The surface this nanobody covered on its target, a gamma carbonic anhydrase family protein from Actinomycetes, combined a hydrophobic patch on short strands and neighbouring loops with several acidic loop residues. All structures here were predicted, and every change in binding was a computer model's judgement of those interfaces, with nothing measured.

Target sequence: MLLEHRGARPVVPESAYVAPSAVLCGAVVLGERARILHGAVLTAENGEVRVGADVVVMENALVRSRAGHPAILGDAVLVGPHAHVNGAVAEDEVFIATGASMSPERSRAPGRSCGSTACCT

Starting nanobody: QVQLQESGGGLVQPGGSLRLSCAASGSFFSIYIMGWYRQTPGNQRELVATIYRFGGTKYADSLKGRFTISRENAENTVYLQMNSLKPEDTAIYYCKYRAVDGSGEAYDYWGQGTQVTVSS

Structure prediction before any mutation:
């Protein structure tokens, strides 16, 4: 489901996949071949959500921008099921583990992984 | 256990071509990054090319146009087509897979390496 917020609509390239039960709201920009899986929620209520090429946002993950902190997922980032990205920058190829949380203070370098919630606190 | 086996290396003349392949054996849940790296004596491994689960690719800037990475859709096999080979491409070539298991952890797997030698 694609929702307008404050005059901004999600941008979804033809090469991307957005599951029917997924919710994209506001200034959400997907990269080429991005895949947004079932029940995932991407919300840009305050600012922007940018998603790189080849990103996968898995089931029931939440990606949202924060006041002053856009949510930015680098190319080929994998957001695990039920993970939460809150106004944070994930560098290219980062894996955000199932149930993990990221905040603006906890950005990750390319190729690294974020395991349990301890990795992001 | 996952094991990676490279093949297709060897001796080739300058200007020649080789096709490397890397096949995975064992079981794993999901492979989302496959790639090729190379290493010369005394140096760190350097990225050659990467292919992502849904078809995106990246190449080292100096190698773009001569090398092509590809994968089999139904197989866990990655290929590197190397054309217009030069002596400076002489190295050990390693495949690397990154996979996610059922517990939500990511693991890197490396092959044993295959020698490519480009000389007259």
């Amino acid at each position: 489901m694609l929702l307008e917020h404050r005059g901004a609509r999600p941008v979804v390239p033809e090469s991307a996949y957005v599951a029917p039960s997924a919710v994209l709201c506001g200034a959400v920009v997907l990269g080429e071949r991005a895949r947004i899986l079932h029940g995932a929620v991407l919300t840009a209520e305050n600012g922007e959500v940018r998603v790189g090429a080849d990103v996968v946002v898995m089931e029931n993950a939440l990606v949202r921008s924060r006041a002053g902190h856009p949510a930015i997922l680098g190319d080929a980032v994998l957001v695990g099921p039920h993970a939460h990205v809150n106004g944070a920058v994930a560098e290219d190829e980062v894996f955000i583990a199932t149930g993990a949380s990221m905040s603006p203070e906890r950005s990750r370098a390319p190729g690294r992984s974020c395991g349990s919630t301890a990795c992001c606190t | 256990q996952v094991q990676l086996q490279e093949s297709g290396g060897g001796l080739v003349q300058p200007g020649g071509s080789l096709r490397l392949s890397c096949a995975a054996s064992g079981s794993f849940f999901s492979i989302y990054i496959m790639g090729w790296y190379r290493q010369t004596p005394g140096n760190q491994r350097e990225l050659v090319a990467t292919i992502y689960r849904f078809g995106g690719t990246k190449y080292a800037d100096s190698l773009k146009g001569r090398f092509t990475i590809s994968r089999e859709n139904a197989e866990n096999t990655v290929y590197l087509q190397m054309n217009s080979l030069k002596p400076e491409d002489t190295a050990i070539y390693y495949c690397k897979y990154r996979a996610v298991d059922g517990s939500g952890e990511a693991y890197d797997y490396w092959g044993q390496g295959t020698q490519v030698t480009v000389s007259s």

Residues are numbered sequentially along each chain, without an antibody numbering scheme. At the start, the binder's CDR1 set Tyr32 against target Leu78 and Ile33 against target Glu93. CDR2 faced the acidic loops through Tyr52, Gly56 and Lys58, with Phe54 alongside. In CDR3, Val100 and Ala106 rested on target Phe95, and Arg98 hydrogen-bonded to the backbone of target Gly111. Each trial was built on, and compared with, the best design so far, called the working design.

Trial 1 made the CDR2 swaps Phe54Arg/Lys58Arg, and predicted affinity fell sharply. Binder Phe54 had lain against target Arg35 and Val56, while Lys58 formed a salt bridge with target Asp92. The variant could not be placed reliably on the target. Replacing an aromatic ring with a positive charge beside Arg35 may have caused repulsion, though this trial could not separate the two swaps.

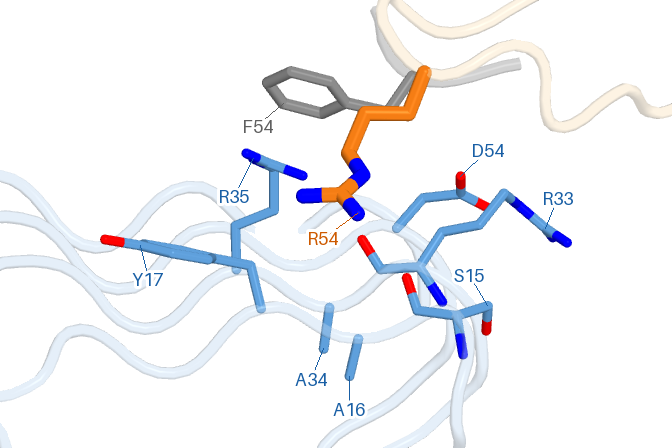
Phe54Arg laid onto the earlier pose near target Arg33, Arg35 and Asp54, with the old side chain gray, the new one orange and target residues blue. Here and below, any dashes link polar atoms that lie close in one sampled model; the description keeps to bonds found in a majority of the models.

In trial 2, Tyr52Val/Glu105Phe was predicted to weaken binding greatly. Binder Tyr52 had packed against target Asp54, Ala76 and Glu93 and hydrogen-bonded to Glu93, whereas Glu105 in CDR3 only grazed target Phe95 and Gly115. No dependable binding arrangement emerged. Valine has neither tyrosine's reach nor its hydroxyl, making that swap a plausible, though untested, cause.

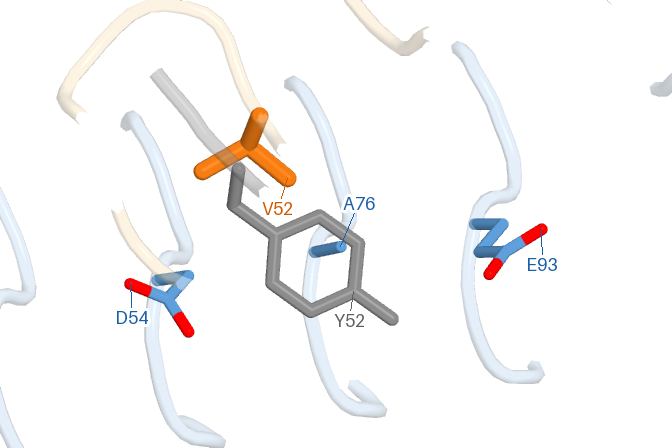
Tyr52Val with target Asp54, Ala76 and Glu93.

Trial 3 introduced Gly104Ala in CDR3, and predicted affinity rose. The glycine had only brushed target Phe95 and Ala97. The alanine packed against target Pro81, and its backbone hydrogen-bonded to target Thr98. The binder also shifted, bringing Tyr32 against target Val56 while Arg98 lost target Gly111 and Val100 came off target Phe95. The added methyl group probably supplied a small hydrophobic contact and may have restrained the loop. This variant became the working design.

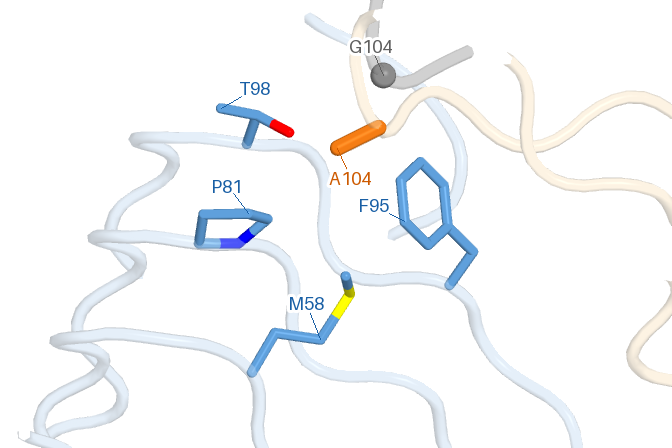
Gly104Ala among target Met58, Pro81, Phe95 and Thr98.

With Tyr32Leu/Gly56Tyr in trial 4, predicted affinity was much lower. Binder Tyr32 had covered target Val56 and Leu78, and the backbone of Gly56 had hydrogen-bonded to target Asp54. The model found no convincing placement for the variant. Leucine offers a smaller face than an aromatic ring, and a bulky replacement for glycine can distort a tight turn, so either swap could have been responsible.

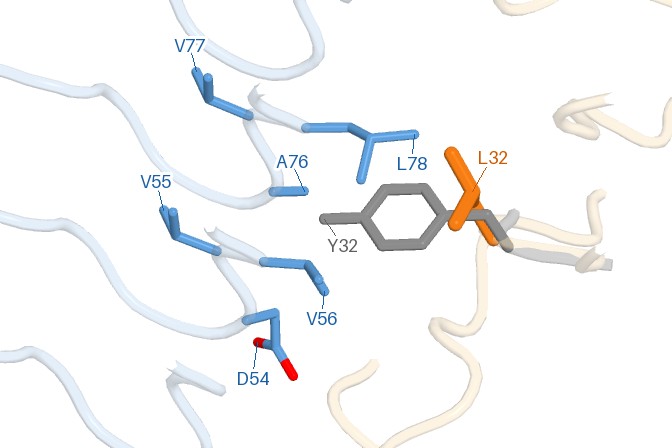
Tyr32Leu laid onto the earlier pose beside target Val56, Ala76 and Leu78.

Glu105Ser, in trial 5, left predicted affinity essentially unchanged. The CDR3 glutamate had skimmed target Phe95, Ala97 and Thr98, and the serine skimmed only Phe95. Neither length nor charge seemed to matter much at this marginal position, and the working design kept its glutamate.

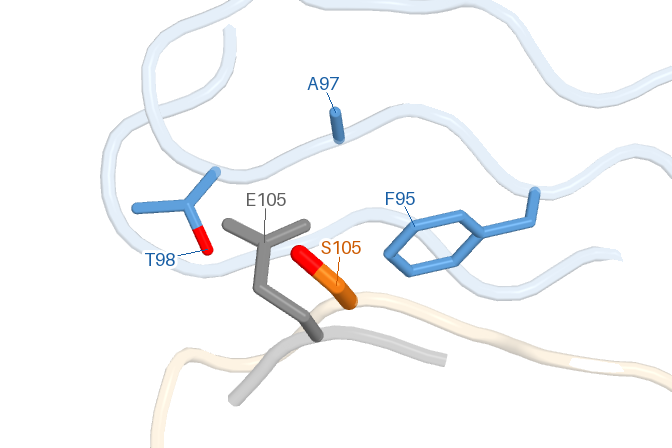
Glu105Ser near target Phe95, Ala97 and Thr98.

Trial 6 combined Gly56Tyr/Ser103Asp and gave a steep fall in predicted affinity. Binder Ser103 had made only glancing contact with target Thr98, while Gly56 supplied the backbone hydrogen bond to target Asp54. Again the complex could not be modelled with confidence. Gly56Tyr was shared with trial 4, which suggested that CDR2 had little room for a ring there, although the swap was never tested alone.

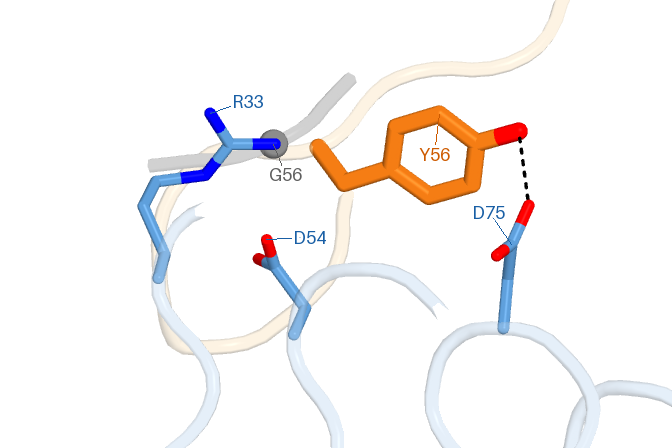
Gly56Tyr beside target Arg33, Asp54 and Asp75.

In trial 7, Tyr32Trp/Val100Trp was predicted to strengthen binding. In CDR1, Tyr32 had packed against target Val56 and Leu78; Trp32 covered Leu78 and Phe95 and hydrogen-bonded to the backbone of target Ala76. In CDR3, Val100 had scarcely reached Leu78, whereas Trp100 spread across target Met58, Leu78, Pro81 and Phe95. The binder shifted, adding contact between Lys58 and target Asp75 and a backbone hydrogen bond from Ser103 to target Thr98. The two broad indole rings probably buried the hydrophobic patch more fully, though their separate shares were unknown. Both were carried forward.

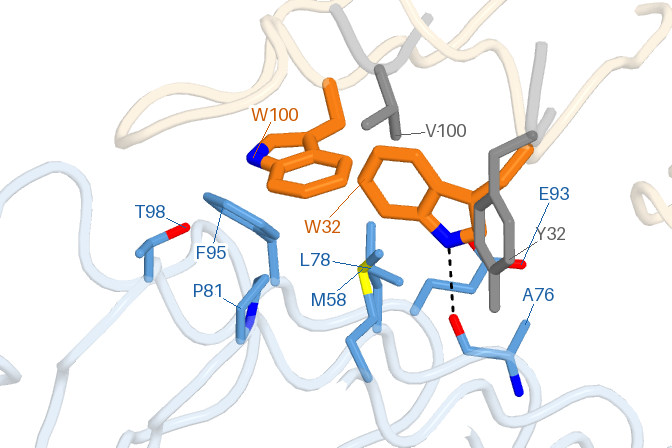
Tyr32Trp/Val100Trp with target Met58, Ala76, Leu78, Pro81 and Phe95.

Trial 8 tested Lys58His/Gly102Leu, and predicted affinity dropped far below that of the working design. Binder Lys58 had formed salt bridges with target Asp75 and Asp92, but histidine, shorter and mostly uncharged at neutral pH, held no lasting contact. Position 102 in CDR3 stayed clear of the target as either residue. The lost charge pairing was the most visible explanation, though leucine could also have disturbed the loop.

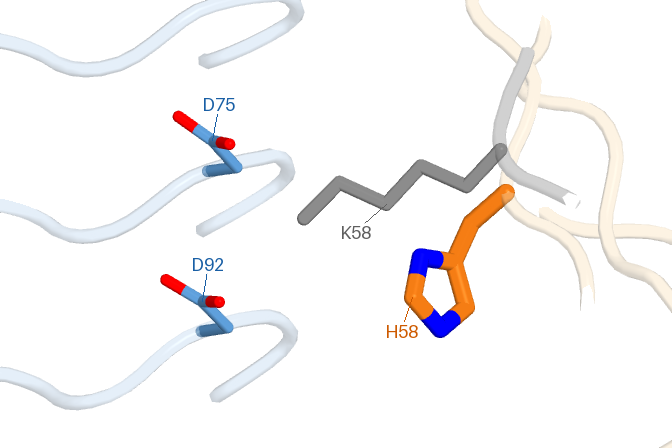
Lys58His with target Asp75 and Asp92.

For Ser30Ile/Thr57Leu, in trial 9, predicted affinity was higher. Neither original residue had touched the target consistently. Afterwards Ile30 in CDR1 just reached target Leu78, and Leu57 in CDR2 still made no contact. Binder Phe29 gained packing against target Met58, while Lys58 lost its packing on target Asp75 and Ser103 lost its hydrogen bond to target Thr98. The swapped residues' own contacts explained little, so the benefit may have been indirect, perhaps through the placement of Phe29. Both swaps joined the working design.

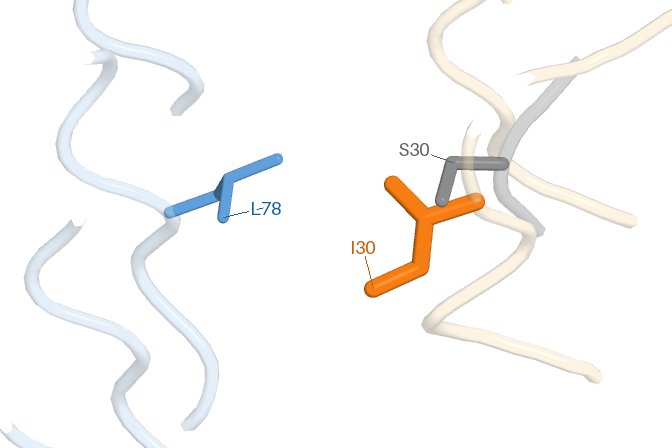
Ser30Ile near target Leu78.

Trial 10 brought in Ile33Leu/Ala106Leu, which was predicted to weaken binding substantially. Binder Ile33 had packed against target Ala76 and Glu93, but Leu33 hardly touched Glu93. Leu106 added target Leu78 to the Phe95 contact that alanine had made. The binder shifted: Trp32 left Phe95 for target Val56 and Ala76, Trp100 lost target Pro81, and Phe29 lost target Met58. Crowding at position 106, altered branching at position 33, or both may have unseated these aromatic residues.

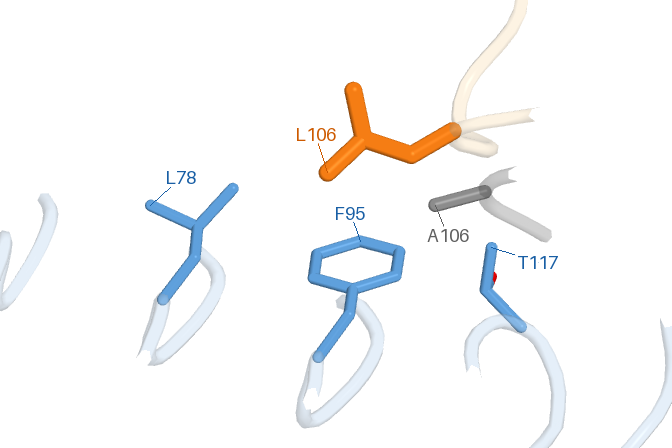
Ala106Leu beside target Leu78, Phe95 and Thr117.

Tyr52Asn/Ala106Gly in trial 11 sent predicted affinity sharply down. The swaps removed the binder's ring from target Asp54, Ala76 and Glu93 and its methyl group from target Phe95, and no trustworthy placement resulted. Asparagine can form hydrogen bonds but was probably too short to stand in for tyrosine, and glycine may also have loosened CDR3.

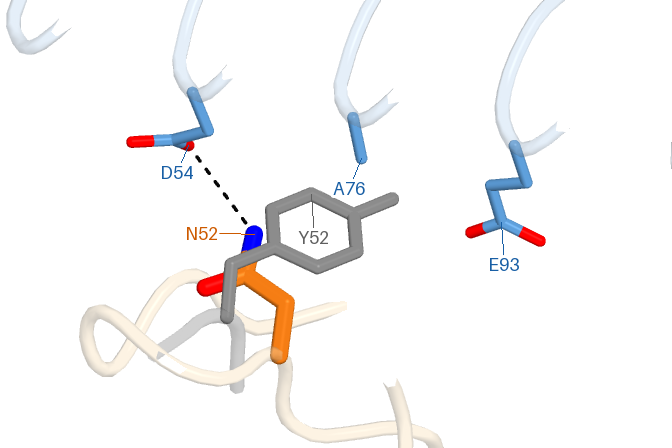
Tyr52Asn with target Asp54, Ala76 and Glu93.

In trial 12, Tyr52Arg/Asp108Trp lowered predicted affinity by a wide margin. Binder Arg52 kept tyrosine's packing against target Asp54 and Ala76 and formed salt bridges with Asp54 and Glu93. In CDR3, where Asp108 had made no regular contact, Trp108 packed against target Glu93 and Gly111 and hydrogen-bonded to the Gly111 backbone. However, the binder moved, and Gly56 lost its hydrogen bond to target Asp54. The new contacts did not explain the fall; complementary charges apparently could not make up for the altered fit.

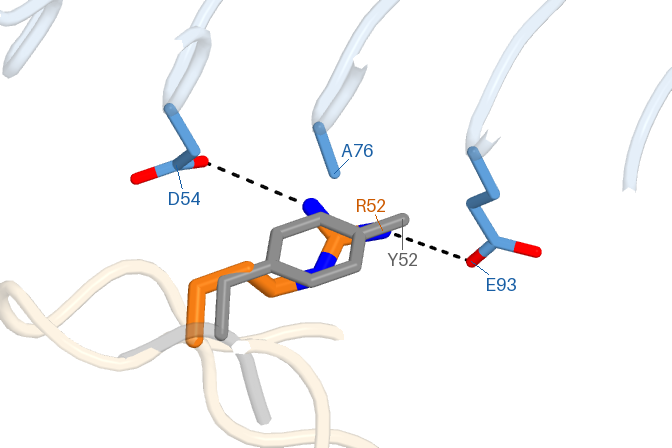
Tyr52Arg with target Asp54, Ala76 and Glu93.

Trial 13 made the single reversion Trp32Tyr, and predicted affinity fell a long way. The tyrosine kept contact with target Leu78 but lost tryptophan's packing on target Phe95 and its hydrogen bond to the Ala76 backbone. Binder Phe29 also came away from target Met58. This isolated position 32 as important in the working design, probably because indole provides both a broad face and a well-placed NH donor.

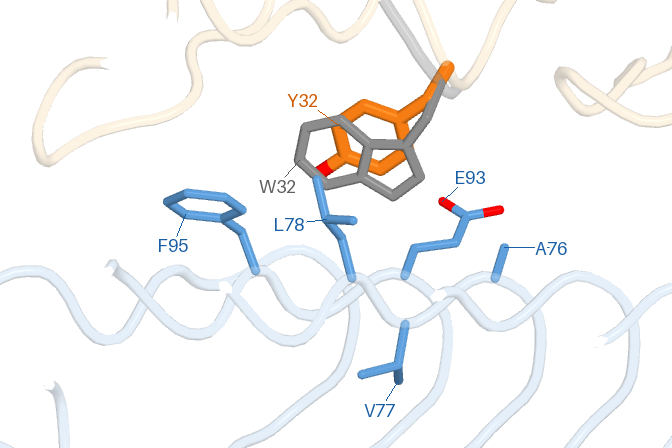
Trp32Tyr among target Ala76, Leu78 and Phe95.

With Phe29Leu/Tyr52Ile, trial 14 gave a far lower predicted affinity. Binder Leu29 did not maintain phenylalanine's contact with target Met58. Ile52 still packed against target Asp54 and Ala76 but lost both the packing and the hydrogen bond to Glu93. Each swap traded a ring for a smaller aliphatic group, and either loss could have mattered.

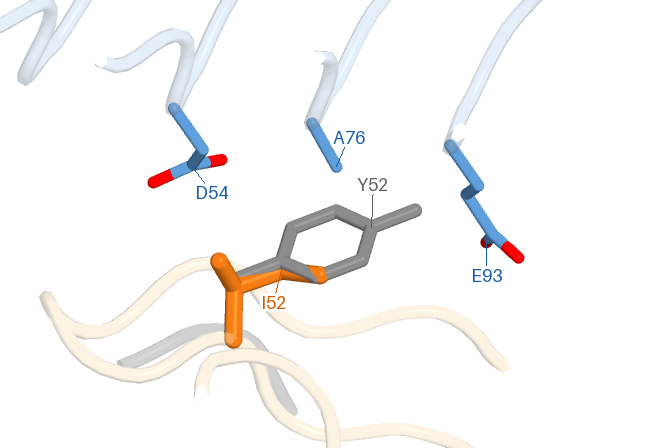
Tyr52Ile with target Asp54, Ala76 and Glu93.

Trial 15 paired Tyr52Ile/Lys96Arg, and this too was predicted to weaken binding greatly. Binder Ile52 again held target Asp54 and Ala76 without Glu93. At the base of CDR3, Arg96 formed a salt bridge with Glu93 that lysine had not, while Phe29 lost target Met58. Reaching Glu93 from elsewhere did not rescue the design, which suggested that tyrosine's particular fit mattered.

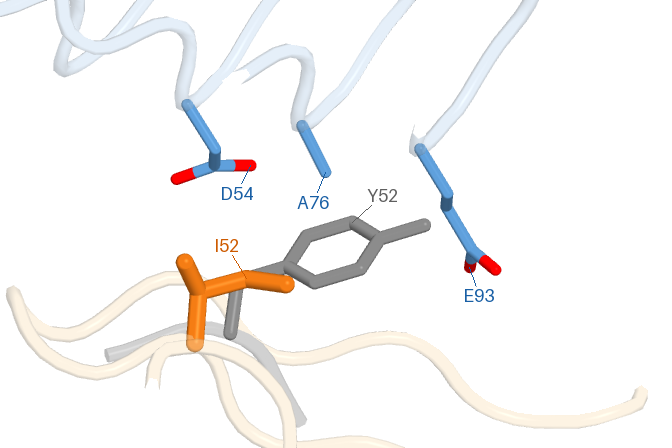
Tyr52Ile beside target Asp54, Ala76 and Glu93.

Lys58Arg alone, in trial 16, made no appreciable difference to predicted affinity. Arginine preserved lysine's salt bridge with target Asp92, so either long, positive side chain seemed to serve. This pointed to Phe54Arg as the likelier problem in trial 1, although the surrounding design had since changed. The working design kept lysine.

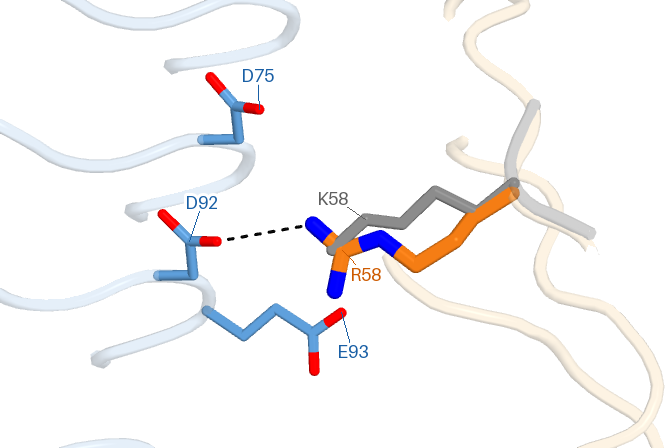
Lys58Arg near target Asp75, Asp92 and Glu93.

The best design overall was the one from trial 9. It carried Ser30Ile/Tyr32Trp/Thr57Leu/Val100Trp/Gly104Ala, had a confidently modelled interface, and was predicted to bind far more strongly than the starting nanobody.

Final nanobody: QVQLQESGGGLVQPGGSLRLSCAASGSFFIIWIMGWYRQTPGNQRELVATIYRFGGLKYADSLKGRFTISRENAENTVYLQMNSLKPEDTAIYYCKYRAWDGSAEAYDYWGQGTQVTVSS

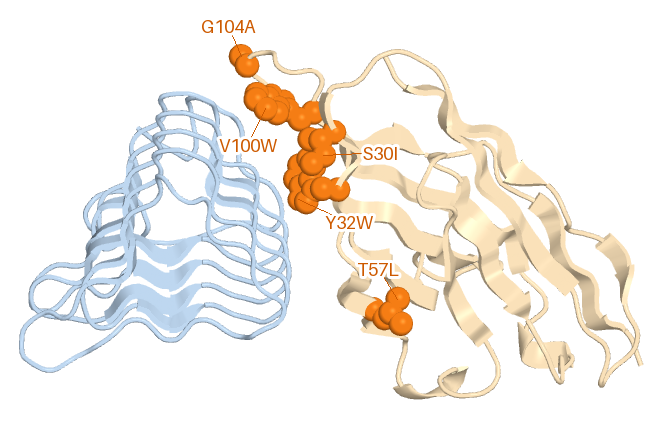
The whole final complex, with the target pale blue, the binder pale orange and the side chains that differ from the start as orange spheres.

Against this target, the predictions favored broad aromatic cover of the patch formed by target Met58, Leu78, Pro81 and Phe95. Binder Trp32, which also hydrogen-bonded to the target's Ala76 backbone, had the most direct support, with Trp100 and Phe29 completing the cover. Alanine was preferred to glycine at binder position 104, and Ile30 and Leu57 helped as a pair.

Along the acidic loops, the favored arrangement was binder Tyr52 hydrogen-bonded to target Glu93, Gly56 presenting its backbone to target Asp54, and lysine or arginine at position 58 paired with target Asp92. Binder Phe54 lay against target Arg35 and Val56, Ile33 against target Ala76 and Glu93, and the small Ala106 against target Phe95.

The predictions argued against shrinking Trp32 and, on evidence from paired swaps only, against replacing Tyr52, adding bulk at Gly56, putting a positive charge at position 54, removing the charge at position 58 or resizing Ala106. Added salt bridges did not rescue designs that had lost Tyr52.